User: A proline in a loop of the target, a DinB family protein, lies against two helices of a 75-residue minibinder. What makes a design better against this site?
The target sequence is: MPIALYHIFNDMIAQAISEYEETTQQLLRLLSKFTLAQFNQVPFEGSWTAGQLAEHVLKSQSSIGELFGGGARPANRKPDEKREEIKSVFLDFTIKMQSPEFVVPSDGAKDKDTLLQQLEATRGKVTQAAAAYDYTYECIGFELPGSGPYTRIEWLYFIIYHTQRHVHQLRNIYHKLCLV
The starting binder is: SDEEYEAELKYLEESKERYLKEASPEVREYIEQMYELAIEAARKFFKNGDEEALREAFRKILLLYSGDGASEFVQ

The two are predicted to dock like this:
């Protein structure tokens, strides 16, 4: 591998990690603005609470984070080739999606302090994985049907844009509950 | 071509069966729905040249897998 290509990929990975940390910090700051009561308040019919949203993001980042340390192989393509496709879906806020009944988060009050601590710990694990693994490699442990396998950097962009989509959702919840 | 369609269908069915082997009942339903979307989109694409069907299925699969909550993201 030419030395110039290694430097280009390292810069790309460092920028993605910076964006991930910033995105997760925005999520944590916004969640911290909710009182415990508001954290568990349904803002309108059919919506998750802020607590349910936090739990969902935690599960998504944790599950995808496990792929970083799993089996992988060299990609026969540009490592970030699928980035814009993922971004365009998650950051298109005009798409309306009804939650199917089977994806409704668990009922019951969520422990705000515990979820925030778990999200922070997951942020640390994801950030540390970037130093340990080659993010240009394709993950072989899981692939979405029809899209083909993603590289580690593409799964990182997945959790970045997925989290950004939920930050947007969380702002709408906050405005509904906290702006009378 | 018909040959490309049959290869894609076989690949999708084999992938589906692989993931279903370890799936809980709830996860099984997600896998079934995601693959139904992908298989139907493949049919529309190879039968009719419908590239938009592939993009729409990809969007639905991505959002379904993420487990999006609220139905309203529009400002």
């Amino acid at each position: 591998m030419p030395i110039a290509l290694y430097h280009i990929f390292n810069d790309m990975i460092a920028q993605a990690i910076s964006e991930y940390e910033e995105t997760t910090q925005q999520l944590l700051r916004l969640l911290s603005k909710f009182t415990l009561a508001q954290f568990n308040q349904v803002p309108f019919e059919g919506s998750w609470t802020a607590g349910q949203l936090a739990e969902h993001v935690l599960k998504s980042q944790s599950s995808i984070g496990e792929l970083f340390g799993g089996g992988a192989r060299p990609a026969n393509r540009k490592p970030d080739e699928k980035r814009e496709e993922i971004k365009s879906v998650f950051l298109d806020f005009t798409i309306k999606m009804q939650s199917p009944e089977f994806v409704v988060p668990s009922d019951g009050a969520k422990d705000k302090d515990t979820l925030l601590q778990q999200l922070e710990a997951t942020r640390g694990k994801v950030t540390q994985a970037a130093a340990a693994y080659d993010y240009t490699y394709e993950c072989i442990g899981f692939e979405l049907p029809g899209s083909g396998p993603y590289t580690r950097i593409e799964w990182l962009y997945f959790i970045i844009y997925h989290t950004q989509r939920h930050v947007h959702q969380l702002r709408n919840i906050y405005h509904k509950l906290c702006l009378v | 071509s018909d040959e490309e369609y049959e290869a894609e269908l076989k690949y999708l069915e084999e992938s589906k069966e692989r993931y279903l082997k370890e799936a809980s009942p709830e996860v099984r339903e997600y896998i079934e729905q995601m693959y139904e979307l992908a298989i139907e989109a493949a049919r529309k694409f190879f039968k009719n040249g419908d590239e938009e069907a592939l993009r729409e299925a990809f969007r639905k699969i991505l959002l379904l897998y993420s487990g999006d909550g609220a139905s309203e993201f529009v400002q």

Reply: That proline is Pro145, in a loop that also carries Phe142, Glu143 and Leu144. The binder's third helix reaches from there to a hydrophobic patch around the target's Val89, Phe90 and Phe158, and its tail runs past the target's Arg165. All structures and binding outcomes here are computed, with no affinity measurements behind them.

User: What does S15K do, in the binder's first helix?

Reply: Predicted binding is stronger. Ser15 has no lasting contact with the target, whereas the longer, positively charged lysine forms a salt bridge with the target's Glu143. That pairing plausibly helps, although the binder also repositions, bringing its Tyr65 against the target's Trp155 and drawing its Leu63 away from Met97 and Arg165. This variant becomes the working design, the one that further edits build on and are compared with.

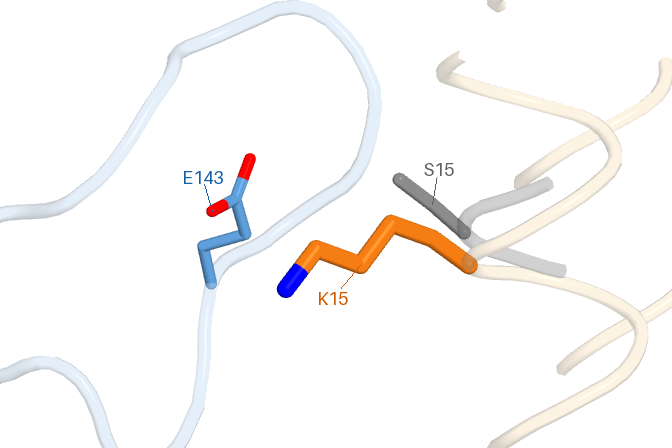
S15K beside the target's Glu143, with the old side chain in gray, the new one in orange and target residues in blue. Here and below, any dashes link polar atoms that lie close in one sampled model; the description keeps to bonds found in a majority of the models.

User: And I61M, in the third helix?

Reply: The calculation disfavors it. Ile61 rests against the target's Leu144 and Pro145, while methionine keeps only the proline. The binder moves, and its Tyr65 leaves the target's Phe142 and Leu144 for Ser60 and His162. A branched, less flexible side chain seems to seat this loop better, so Ile61 stays.

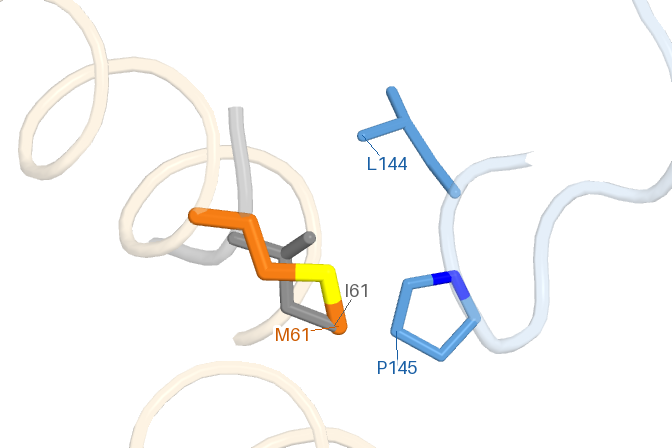
I61M with the target's Leu144 and Pro145.

User: What about R59W/L63D/S66T, all in that same helix?

Reply: Together they are predicted to be severely damaging. Arg59 and Leu63 both lie against the target's Val89 and Ile95. In the rearranged complex, Trp59 meets Phe90, Met97 and Arg165 instead, and Asp63 ends up by Pro100 and Val103. Ser66 makes backbone hydrogen bonds to the target's His56 and His162, which Thr66 gives up as it moves to Ser60. Putting a charge on a hydrophobic patch is a plausible cost, but the three effects cannot be separated. None is kept.

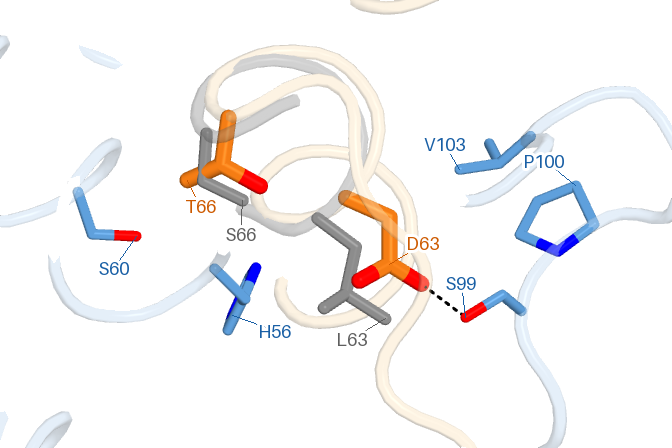
S66T and L63D, with the old binder overlaid on the new pose, among the target's His56, Ser60, Ser99, Pro100 and Val103.

User: How does F73L fare, in the tail?

Reply: Predicted binding is essentially unchanged. Phe73 touches the target's Phe142 in the working design, and the smaller leucine finds no stable partner. The binder shifts, and its Asp68 gains a salt bridge with the target's Arg165. Either the ring contributes little or its loss is offset. The working design keeps Phe73.

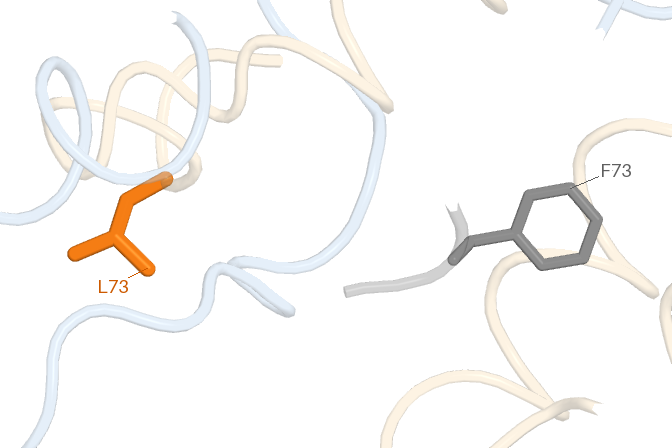
F73L, with the old binder overlaid on the new pose and no target residue near enough to show.

User: And Y65L, near the end of the third helix?

Reply: It is predicted to be tolerated, with no gain. Tyr65 sits among the target's Phe142, Leu144, Trp155 and Phe158, and leucine reaches only Leu144 and Phe158. As the binder adjusts, its Ile61 loses the Pro145 loop, but its Ser66 and Asp68 gain polar contacts with the target's His166 and Arg165. A smaller hydrophobic side chain apparently suffices here, perhaps through that compensation. The edit is not carried forward.

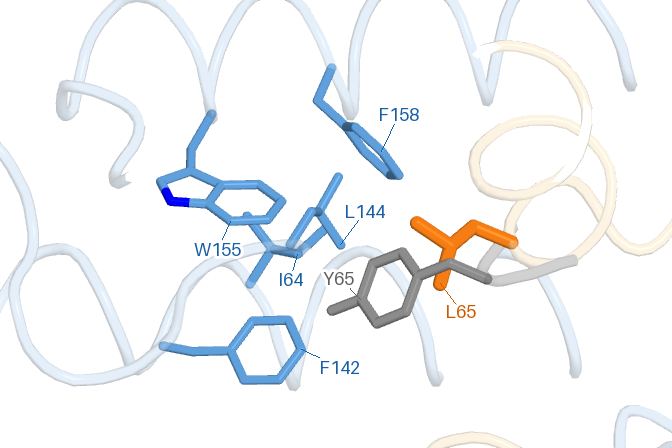
Y65L among the target's Ile64, Phe142, Leu144, Trp155 and Phe158.

User: What happens with Y35Q, in the second helix?

Reply: This variant is far less likely to bind, by the model. Tyr35 lies against the target's Pro145, which glutamine only grazes. The binder is displaced, so its Ile61 also loses Pro145 and its Tyr65 loses Phe142. Aromatic faces pair well with proline rings, and a flexible polar side chain is probably a poor substitute. Tyr35 remains.

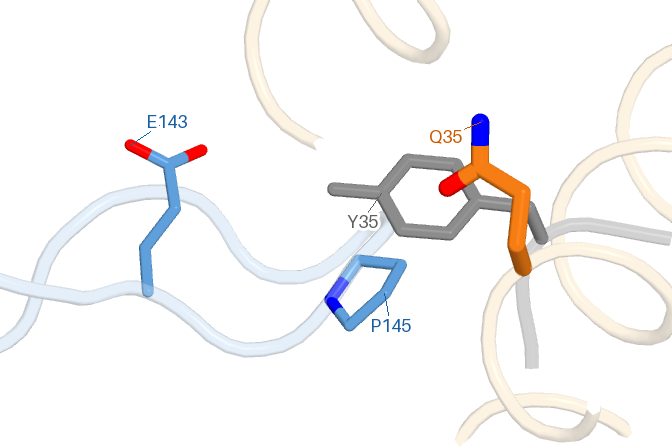
Y35Q near the target's Glu143 and Pro145.

User: How about F58A, in the third helix?

Reply: The calculation is indifferent to it. Phe58 covers the target's Glu85, Val89 and Ser147, while alanine just brushes Glu85 and Ser147. The binder shifts and gains the salt bridge from its Asp68 to the target's Arg165. The ring seems to earn little in these partly polar surroundings, but the working design stays as it is.

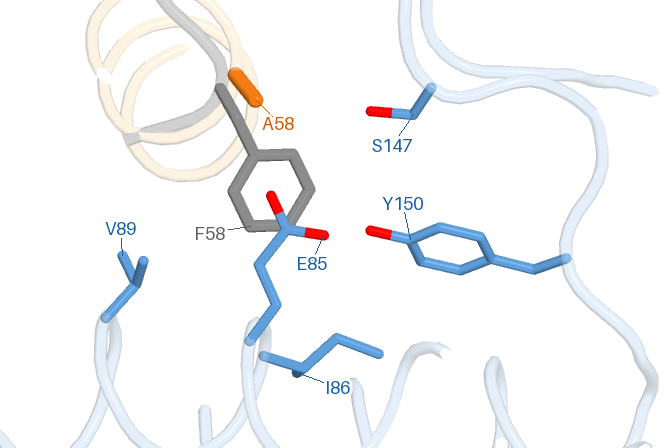
F58A with the target's Glu85, Ile86, Val89, Ser147 and Tyr150.

User: And F58R?

Reply: That edit is expected to enhance affinity. Arginine gives up the target's Val89 but lies along Glu85, Gly146 and Ser147, and forms a salt bridge with Glu85. The binder's Leu62 also gains the target's Leu144. Since removing the ring alone makes no difference, the benefit likely comes from a long side chain carrying a complementary charge. Arg58 joins the working design.

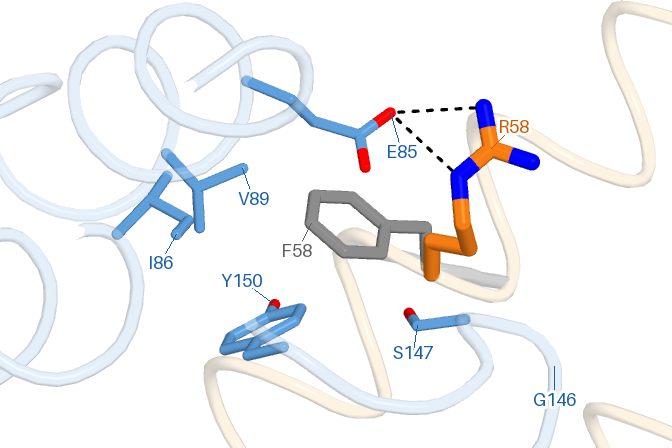
F58R with the target's Glu85, Ile86, Val89, Gly146, Ser147 and Tyr150.

User: What does E26D do, early in the second helix?

Reply: It leaves predicted binding about where it is. Neither acid holds a contact with the target, so shortening the side chain while keeping its charge changes little. Elsewhere, the binder's Tyr30 gains the target's Glu101 and its Met34 loses Pro145. Glu26 is retained.

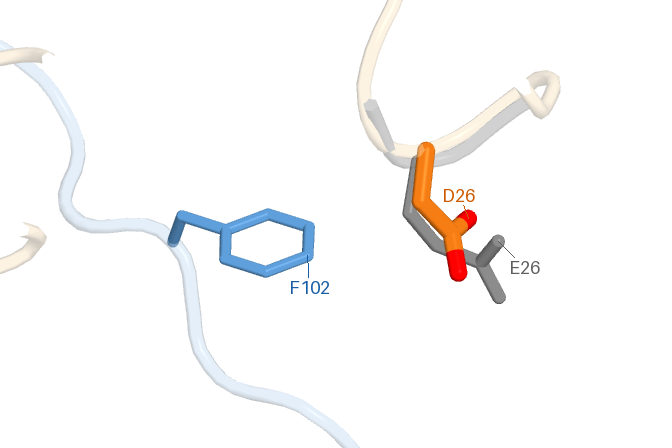
E26D and the target's Phe102.

User: And A38L, further along that helix?

Reply: It is expected to reduce affinity sharply. Ala38 fits against the target's Pro145, and leucine touches both Pro145 and Gly146. However, the binder's Tyr11 loses its hydrogen bond and packing with the target's Glu143, and its Leu12 loses Pro145. The extra bulk probably wedges the loop away from the first helix, so Ala38 stays.

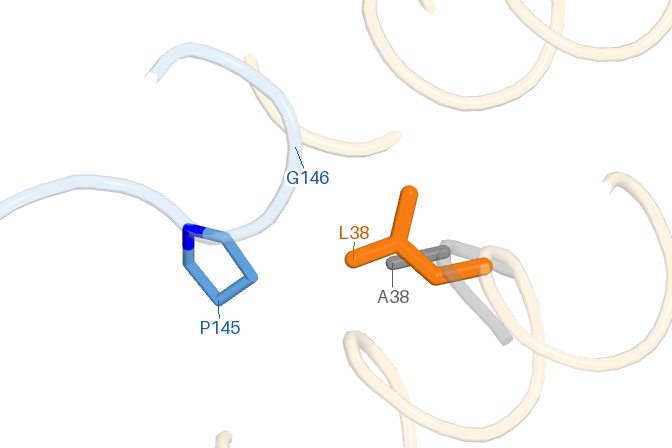
A38L against the target's Pro145 and Gly146.

User: What about R18E/Y65F/Q75N, spread over the first helix, third helix and tail?

Reply: The combination is predicted to be advantageous. Position 18 has no regular target partner before or after, and Asn75 only skims the target's His168, where Gln75 has no lasting contact. Phe65 keeps the tyrosine's contacts with the target's Phe142, Leu144, Trp155 and Phe158. The binder's Asp68 gains a hydrogen bond to the target's His166, while its Lys15 loses the salt bridge to Glu143. Dropping a hydroxyl could suit that hydrophobic cluster, but no single edit can be credited. All three enter the working design.

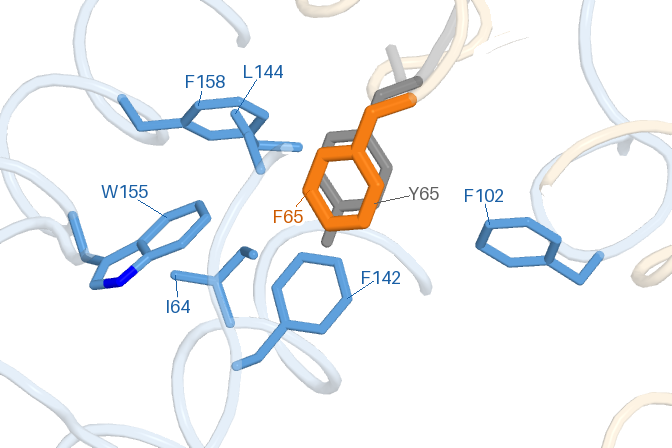
Y65F among the target's Ile64, Phe102, Phe142, Leu144, Trp155 and Phe158.

User: How does Q33R/S71G/E72L compare?

Reply: Predicted binding is about equal. Position 33, in the second helix, stays clear of the target. In the tail, Ser71 grazes the target's Trp48, whereas Gly71 grazes Lys59 and Ser63, and Leu72 brushes Val103 where Glu72 has no firm contact. The binder resettles, its Gly67 gaining a backbone hydrogen bond to the target's His56 and its Asp68 losing the salt bridge to Arg165. These exchanges appear to balance, and the edits are set aside.

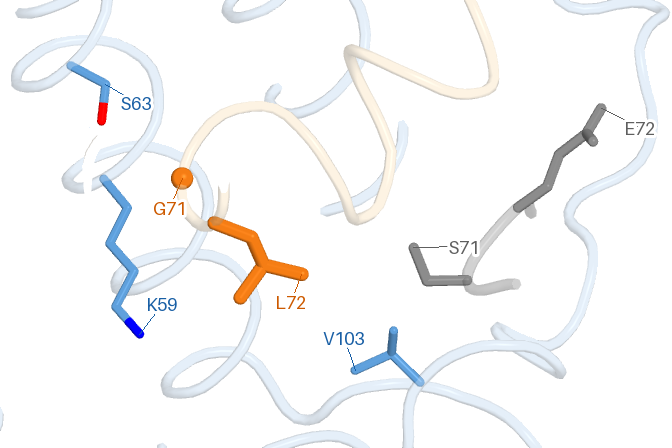
E72L and S71G, with the old binder overlaid on the new pose, near the target's Lys59, Ser63 and Val103.

User: And Y11E/L63F/F65Y, in the first and third helices?

Reply: Predicted binding is much weaker. Tyr11 lies against the target's Glu143 and hydrogen bonds to it, while glutamate loses both interactions and may be repelled. The binder's Lys15 lets go of Glu143 too. Leu63 contacts the target's Val89, Phe90, Ile95 and Met97, but the bulkier Phe63 meets only Ile95 and Arg165. Tyr65 misses the target's Trp155, which Phe65 reaches. Any of these could contribute, and none of the edits is adopted.

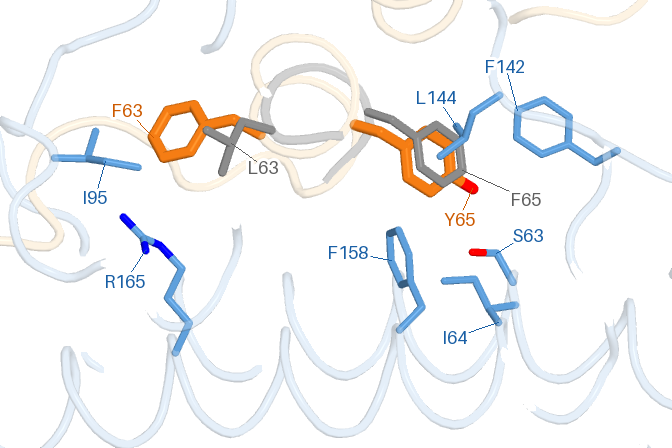
F65Y and L63F with the target's Ser63, Ile64, Ile95, Phe142, Leu144, Phe158 and Arg165.

User: What of E13R/Q33R/F45A, in the first two helices?

Reply: The set is predicted to be tolerated, without benefit. None of these positions engages the target before or after, which probably explains why changes in charge and size matter so little. The binder moves and its Arg59 loses the target's Ile95. The working design is unchanged.

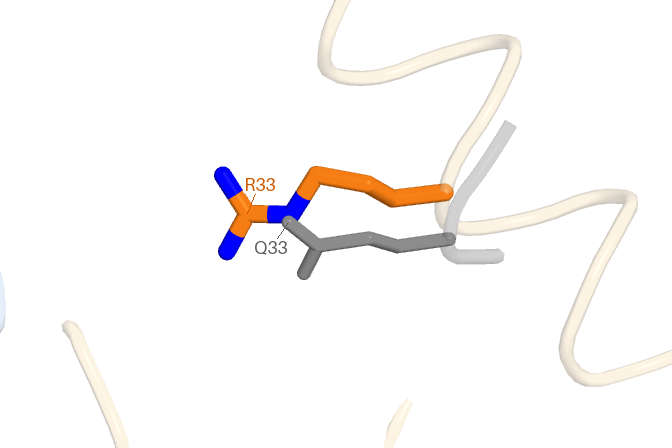
Q33R from this combination, with no target residue near enough to show.

User: And Q33R by itself?

Reply: The calculation neither favors nor disfavors it. Glutamine and arginine alike lack a lasting target contact, so the added charge seems to have nothing to pair with. Gln33 stays.

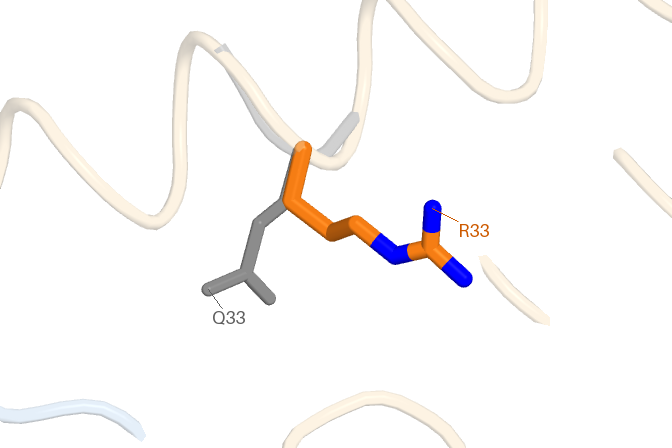
Q33R alone, with no target residue in range.

User: Which design is best overall?

Reply: The one carrying S15K/R18E/F58R/Y65F/Q75N. Its predicted binding is far stronger than that of the starting design, and its interface is modelled with confidence.
Its sequence is: SDEEYEAELKYLEEKKEEYLKEASPEVREYIEQMYELAIEAARKFFKNGDEEALREARRKILLLFSGDGASEFVN

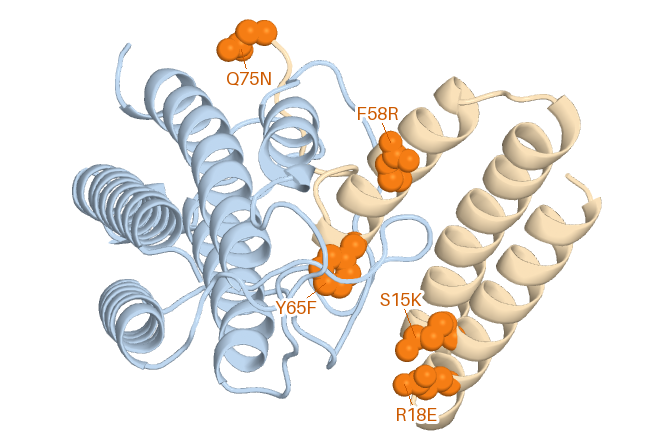
The whole final complex, with the target in pale blue, the binder in pale orange and side chains that differ from the start as orange spheres.

User: So what does this target want from a binder?

Reply: The predictions favor a close fit around the target's Pro145 loop, with an aromatic Tyr35, a small Ala38 and a branched Ile61 on the binder. They also favor partners for the target's acids: Arg58 for Glu85, and Lys15 beside Tyr11 at Glu143, though the lysine's salt bridge does not persist in the final design.

In the third helix, the binder's Leu62 and Leu63 cover the target's hydrophobic patch around Val89, and Ser66 makes backbone hydrogen bonds to His56 and His162. Position 65 suits a hydrophobic side chain facing the target's Leu144 and Phe158, with phenylalanine in the best design and leucine tolerated in place of tyrosine. The binder's Asp68 pairs with the target's Arg165, while positions 26, 33 and 73 accept the substitutions tried.

The calculation argues most clearly against bulk at position 38 and against trading the ring at 35 for a flexible polar side chain, and also disfavors methionine at 61. An acid at 11, or a charged or larger side chain at 63, is best avoided too, although that evidence comes only from combined edits.